Side-chain replacements in a nanobody against an HxlR family regulator

The site on this DNA-binding HxlR family transcriptional regulator from Methanococcus maripaludis posed a problem of mixed chemistry. Acidic side chains lay among leucines, tyrosines and small polar residues, mostly on two helical stretches and the loop between them. A binder had to cover nonpolar surface without leaving buried charges or backbone groups short of partners.

Target sequence: MILKLINKKHVKEILYLLNSADELYFAEICKNIPEAHNGSINRTLQELYDFKMVSKREEGTTKLSKTFYSISILGMESLKFYELEEKLEEKYCTNGPII

Starting nanobody sequence: EVQLQASGGGLVQAGGSLRLSCAASGRPLSSFTVAWFRQAPGKEREFVTAINRRDGSTSYTDSVKGRFTISRDNAKNTVYLEMNSLKPEDTAVYYCATIINYGGSFSGARIRAMYWGQGTQVTVSS

In silico complex, binder last:
Amino acid sequence: MILKLINKKHVKEILYLLNSADELYFAEICKNIPEAHNGSINRTLQELYDFKMVSKREEGTTKLSKTFYSISILGMESLKFYELEEKLEEKYCTNGPII
Amino acid sequence: EVQLQASGGGLVQAGGSLRLSCAASGRPLSSFTVAWFRQAPGKEREFVTAINRRDGSTSYTDSVKGRFTISRDNAKNTVYLEMNSLKPEDTAVYYCATIINYGGSFSGARIRAMYWGQGTQVTVSS
């Protein structure tokens, strides 16, 4: 469940991006993942929200309102899977001594 | 949107000290992880130090450990870089930025800036 979701396209980038600030609005998120289509980012953010890896708040009361996204505790803890992967690969898989 | 301004550079003798300031307008810097980078003549921009938004923990590239200190003053919306025991190889344009860390380590190529400040020149004469 968690591993399946965090392995989906752009999820790693979105979670690390949201971990780097208290909150970001949708356009900021898109600006910082320029390789991704905005619709793909929006769908991914919705999946993360439904799984409770991100939270959102609305600012404003009209059709011009902004949606701000924040990483949740579950989202922050999920980053540990990426960190462990990197650590294990560095130690045992790819970073053997060159000499 | 965040606008950053680095200042406090200048010419200093080897062994001297400087304090750089990164002042922000718009949003609070306490909401972002902030880093200092430097670019020496003929070299690529390199990471120097960062202060984490969540817990205020700091990291430093090896060449500046024990000599440089990053700190934050939330009341002034400013991040500082105290540089002591300066060496000629510290000569560079220094930049502050709000950053994204796409990996666990601040060192390496997995750091990207969200918002850059304009640079301030530091020149250390021998």

All structures and outcomes described here were computed, and none was measured in an experiment. Residues are numbered sequentially along each chain, not by an antibody scheme. Each design made one replacement in the parent, meaning the best design up to that point.

Replacing binder arginine 27 with isoleucine, in CDR1, gave a far poorer predicted binder. Arg27 had formed a salt bridge with target Glu28 and a hydrogen bond to the backbone of target Glu23, whereas Ile27 held no lasting contact. A short hydrocarbon can supply neither the charge nor the hydrogen bond, which probably explained the loss.

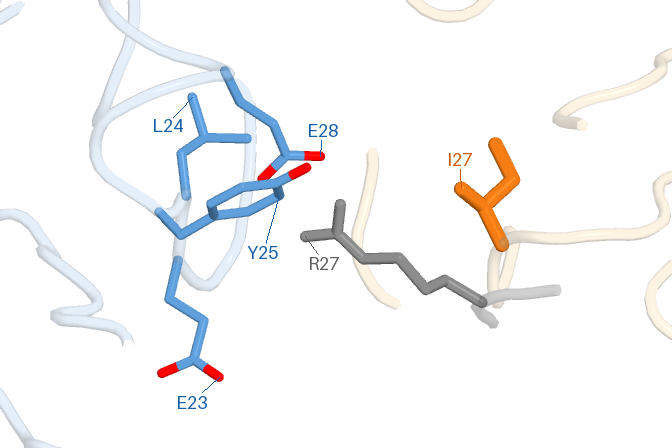
Arginine 27 to isoleucine near target Glu23 and Glu28, with the old side chain gray, the new one orange and target residues blue. Dashes in these pictures mark polar contacts in a single prediction; the text follows the consensus of the predictions, so the two can differ.

Asparagine 101 to aspartate, in CDR3, left predicted binding about the same and was not kept. Both residues hydrogen-bonded to target Ser20 through their own backbone, so the interaction presumably depended little on the side chain.

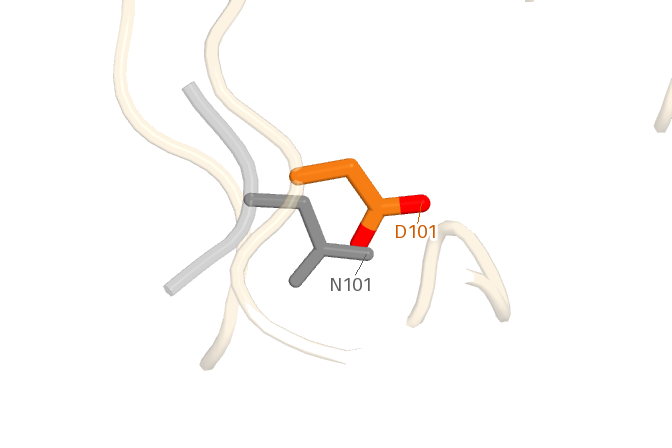
Asparagine 101 to aspartate, with no target residue near enough to be shown.

Tyrosine 102 to arginine, also in CDR3, was computed to be unfavorable. The tyrosine had rested against Glu13 and Tyr16 on a target helix. Arginine still lay against Tyr16 and added a hydrogen bond to it through the binder backbone, but lost Glu13. Despite the opposite charges, no salt bridge with that glutamate appeared.

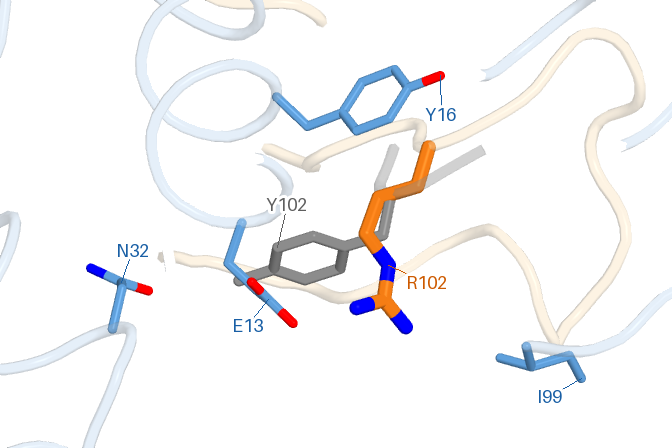
Tyrosine 102 to arginine beside target Glu13, Tyr16 and Asn32.

The design carrying tyrosine 102 to valine was less likely to bind than the parent, by the model. Valine touched target Tyr16 but, like arginine, gave up Glu13. Together the two replacements suggested that a broad aromatic ring spanned these neighboring helical turns better than a flexible or short side chain.

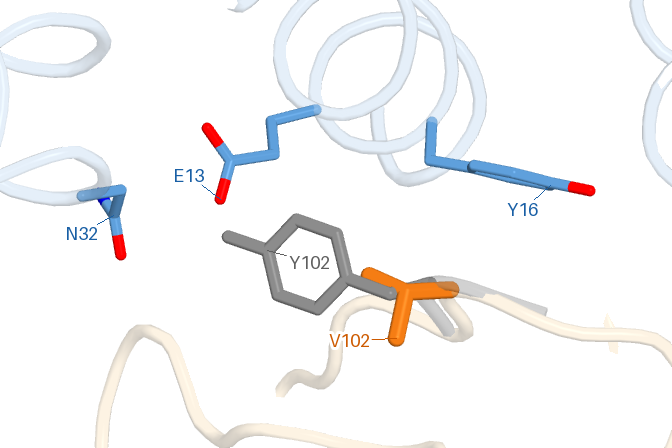
Tyrosine 102 to valine beside target Glu13, Tyr16 and Asn32.

In CDR1, phenylalanine 32 to leucine was expected to reduce affinity. Leucine preserved the packing against target Ala21, but neighboring binder Ser31 lost a hydrogen bond to target Asp22. The ring may have helped hold CDR1 in place against the target loop.

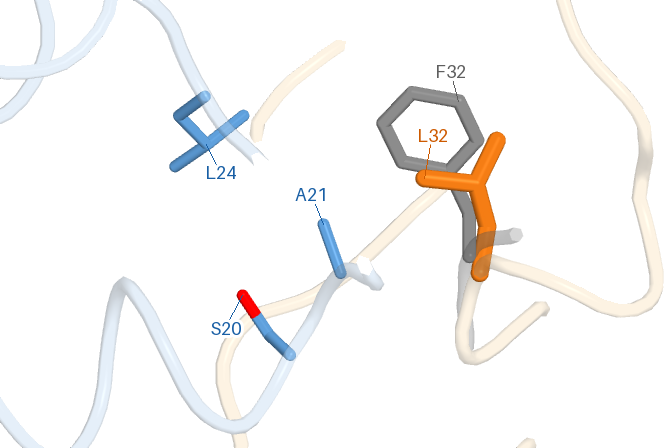
Phenylalanine 32 to leucine with target Ser20, Ala21 and Leu24.

Alanine 113 to valine, in CDR3, made no appreciable difference by the score. Either side chain only grazed target Asn32, so the extra bulk apparently had little to act on. In CDR2, Arg53 lost hydrogen bonds to the target backbone while Arg54 gained some. The starting nanobody remained the parent.

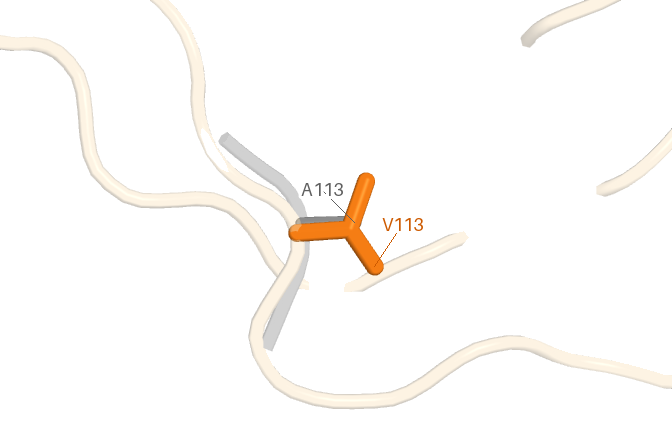
Alanine 113 to valine, with no target residue within drawing distance.

Isoleucine 100 to tryptophan, in CDR3, was expected to enhance affinity, and this design became the parent. Isoleucine had contacted target Leu17, Ser20 and Asn32, while tryptophan lay along Glu13, Tyr16 and Leu17. Binder Tyr102 also gained packing against target Lys12, and binder Met114 against target Asn32. The wide indole probably covered the helix face more fully, outweighing the loss of the hydrogen bond from binder Asn101 to target Ser20.

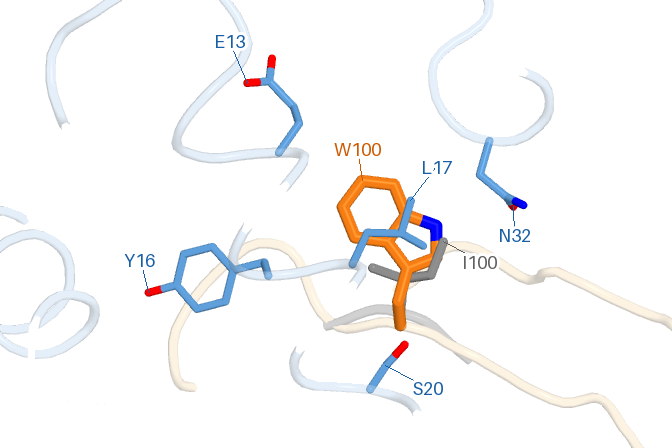
Isoleucine 100 to tryptophan among target Glu13, Tyr16, Leu17, Ser20 and Asn32.

With arginine 110 to glycine, in CDR3, predicted binding was essentially unchanged, and the parent stood. Arg110 had sat near the like charge of target Lys12 in the starting design, but in this parent it formed a salt bridge with target Glu86. Glycine made no persistent contact. The bridge seemed to contribute little overall, as often happens when water competes for an ion pair.

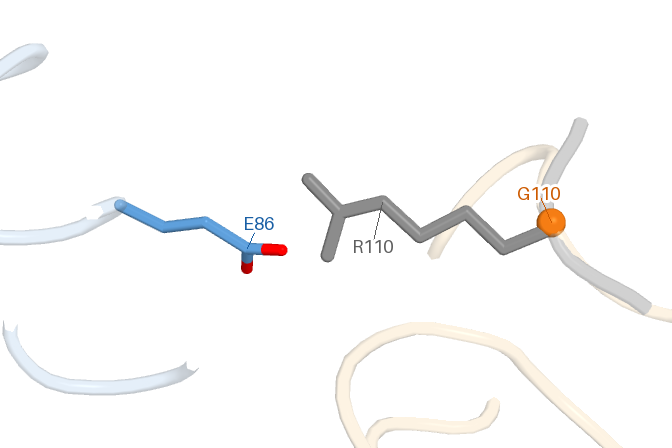
Arginine 110 to glycine opposite target Glu86.

Phenylalanine 32 to tyrosine was inferior by the score. Both rings sat against target Ala21, and the contacts did not explain the difference. Since leucine had also fared worse, this binder position may have needed both the shape of a ring and a nonpolar tip.

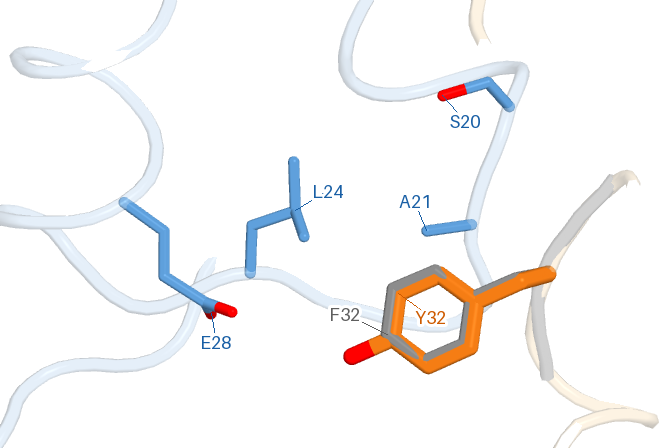
Phenylalanine 32 to tyrosine with target Ser20, Ala21, Leu24 and Glu28.

At the end of CDR3, tyrosine 115 to phenylalanine produced a poorer predicted binder. Removing the hydroxyl reduced a hydrogen bond with target Glu28 to simple packing, and the backbone hydrogen bond between binder Thr33 and target Ser20 also disappeared. The carboxylate was probably better served by a donor than by a bare ring.

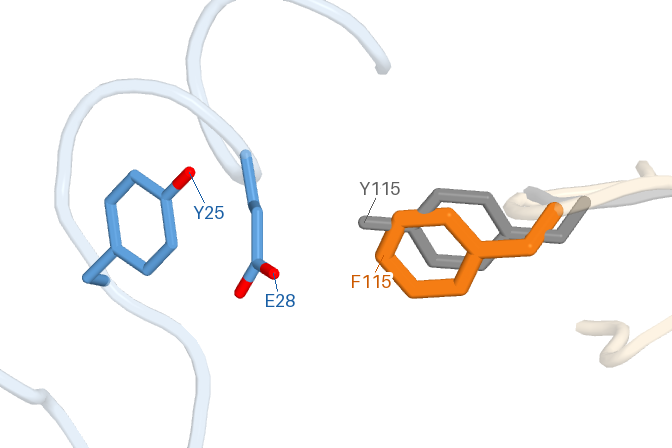
Tyrosine 115 to phenylalanine near target Tyr25 and Glu28.

Glycine 103 to alanine, in CDR3, made the nanobody less likely to bind, by the model. Glycine had only brushed target Tyr16 and Glu86. Alanine settled against Tyr16, and binder Arg112 gained a salt bridge with target Glu35, while binder Tyr102 lost target Lys12. These contacts gave no clear reason for the decline, though the loop may have relied on the backbone freedom of glycine.

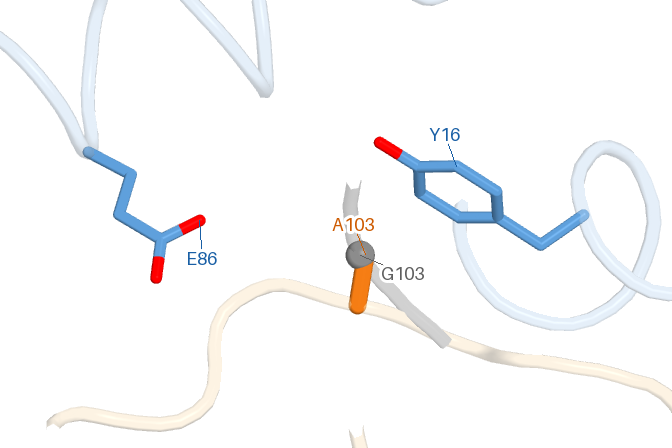
Glycine 103 to alanine near target Tyr16 and Glu86.

Threonine 33 to asparagine, in CDR1, was computed to be favorable and was carried forward with Trp100. Asparagine retained the backbone-to-backbone hydrogen bond with target Ser20 and added packing against the same residue. A closer fit around this small polar residue may have outweighed the packing that binder Arg53 and Arg54 lost with target Asp22 and Met76, respectively.

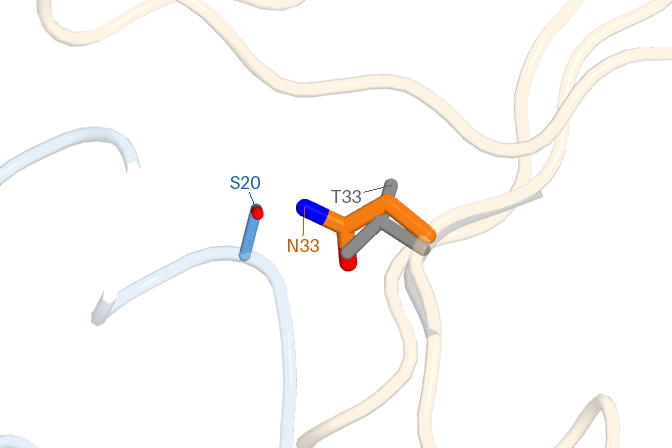
Threonine 33 to asparagine beside target Ser20.

Arginine 27 to isoleucine, now made in the parent with Asn33 and Trp100, was far inferior by the score. The arginine had still bridged target Glu28 and the backbone of Glu23. Without it the model could not place the nanobody reliably, so no new contacts could be read. The intervening gains had apparently not made this polar anchor dispensable.

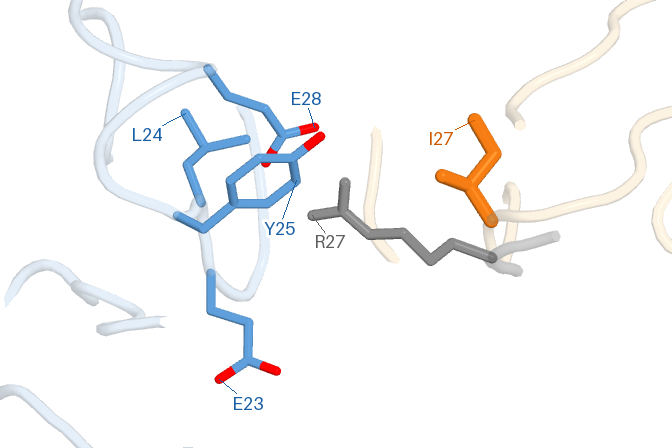
Arginine 27 to isoleucine, overlaid on the parent's pose, near target Glu23 and Glu28.

Changing tryptophan 100 to serine was expected to reduce affinity sharply. Serine kept contact with target Leu17 but lost Glu13 and Tyr16, and binder Arg27 lost its hydrogen bond to the backbone of target Glu23. Tryptophan had now outperformed both isoleucine and serine, consistent with a need for a large, mostly nonpolar surface over this helix.

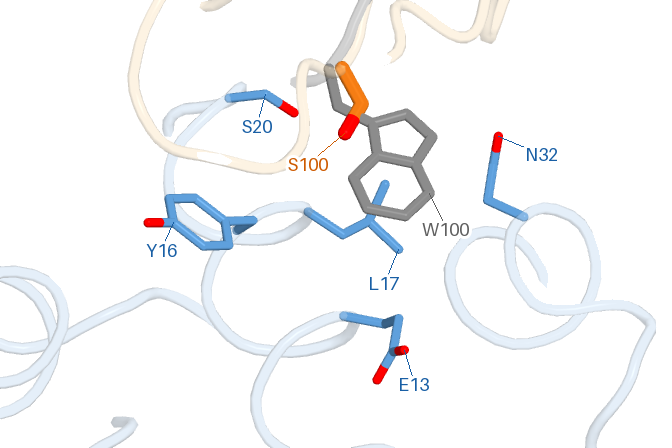
Tryptophan 100 to serine among target Glu13, Tyr16, Leu17, Ser20 and Asn32.

Methionine 114 to glutamine, in CDR3, was computed to be strongly unfavorable. Methionine had nestled among target Leu17, Leu24 and Asn32, and glutamine exchanged that packing for a hydrogen bond to target Ser20. The two side chains are similar in length, so the likely cause was polarity, an amide being a poor partner for leucines.

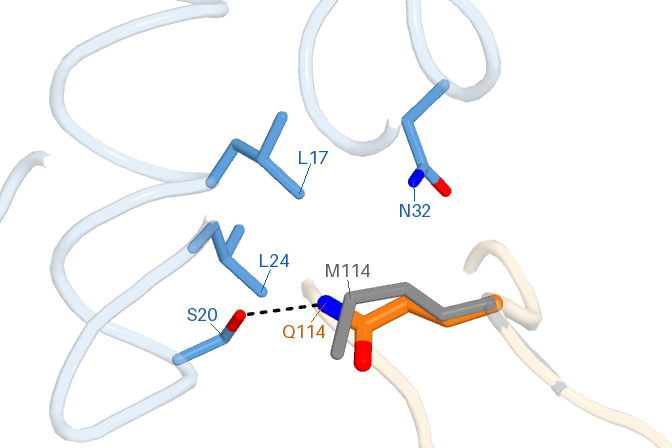
Methionine 114 to glutamine among target Leu17, Ser20, Leu24 and Asn32.

Arginine 53 to histidine, in CDR2, gave a better predicted binder and was kept. Like arginine, histidine hydrogen-bonded to the backbone of target Asn19 and Ala21 and packed against Ser20 and Ala21. At target Asp22, the salt bridge gave way to a hydrogen bond and packing. Binder Arg54 also regained target Met76, and the backbone of framework Glu1 formed a hydrogen bond to target Tyr25. The compact ring may have fitted the loop more closely while still satisfying its polar groups.

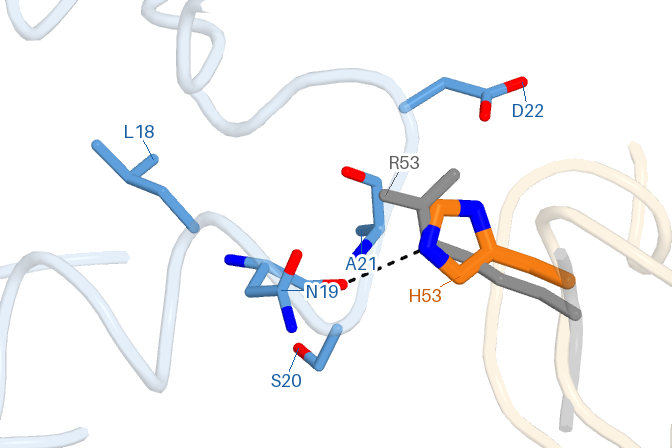
Arginine 53 to histidine beside target Asn19, Ser20, Ala21 and Asp22.

The best design overall combined isoleucine 100 to tryptophan, threonine 33 to asparagine and arginine 53 to histidine. By the model it was far more likely to bind than the starting nanobody, and its interface was predicted with confidence.

Final sequence: EVQLQASGGGLVQAGGSLRLSCAASGRPLSSFNVAWFRQAPGKEREFVTAINHRDGSTSYTDSVKGRFTISRDNAKNTVYLEMNSLKPEDTAVYYCATIWNYGGSFSGARIRAMYWGQGTQVTVSS

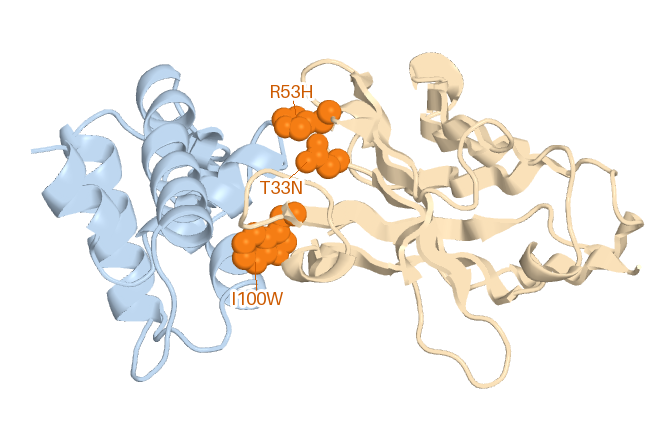
The whole final complex, with the target pale blue, the binder pale orange and the side chains that differ from the start as orange spheres.

Over the target's helical face and nearby leucines, the predictions favored nonpolar bulk from CDR3: a large aromatic at binder position 100, against target Glu13, Tyr16 and Leu17, and methionine at 114, against Leu17 and Leu24. At target Glu28 they favored hydrogen-bond donors, namely the binder's charged Arg27 and the hydroxyl of its Tyr115. Along target Asn19 to Asp22 they favored binder residues that combined hydrogen bonding with close packing, as Asn33 and His53 did, with phenylalanine retained at 32.

The changes most to be avoided, by the model, were a nonpolar substitute for binder Arg27, a small polar residue at 100 and an amide at 114. Binder Tyr102 and Gly103 were also preferred to the alternatives tried, whereas positions 101, 110 and 113 each tolerated the one replacement tested. Positive charge was not uniformly useful on this acidic site: the predictions depended heavily on arginine at 27, were indifferent to its removal at 110, and preferred histidine at 53.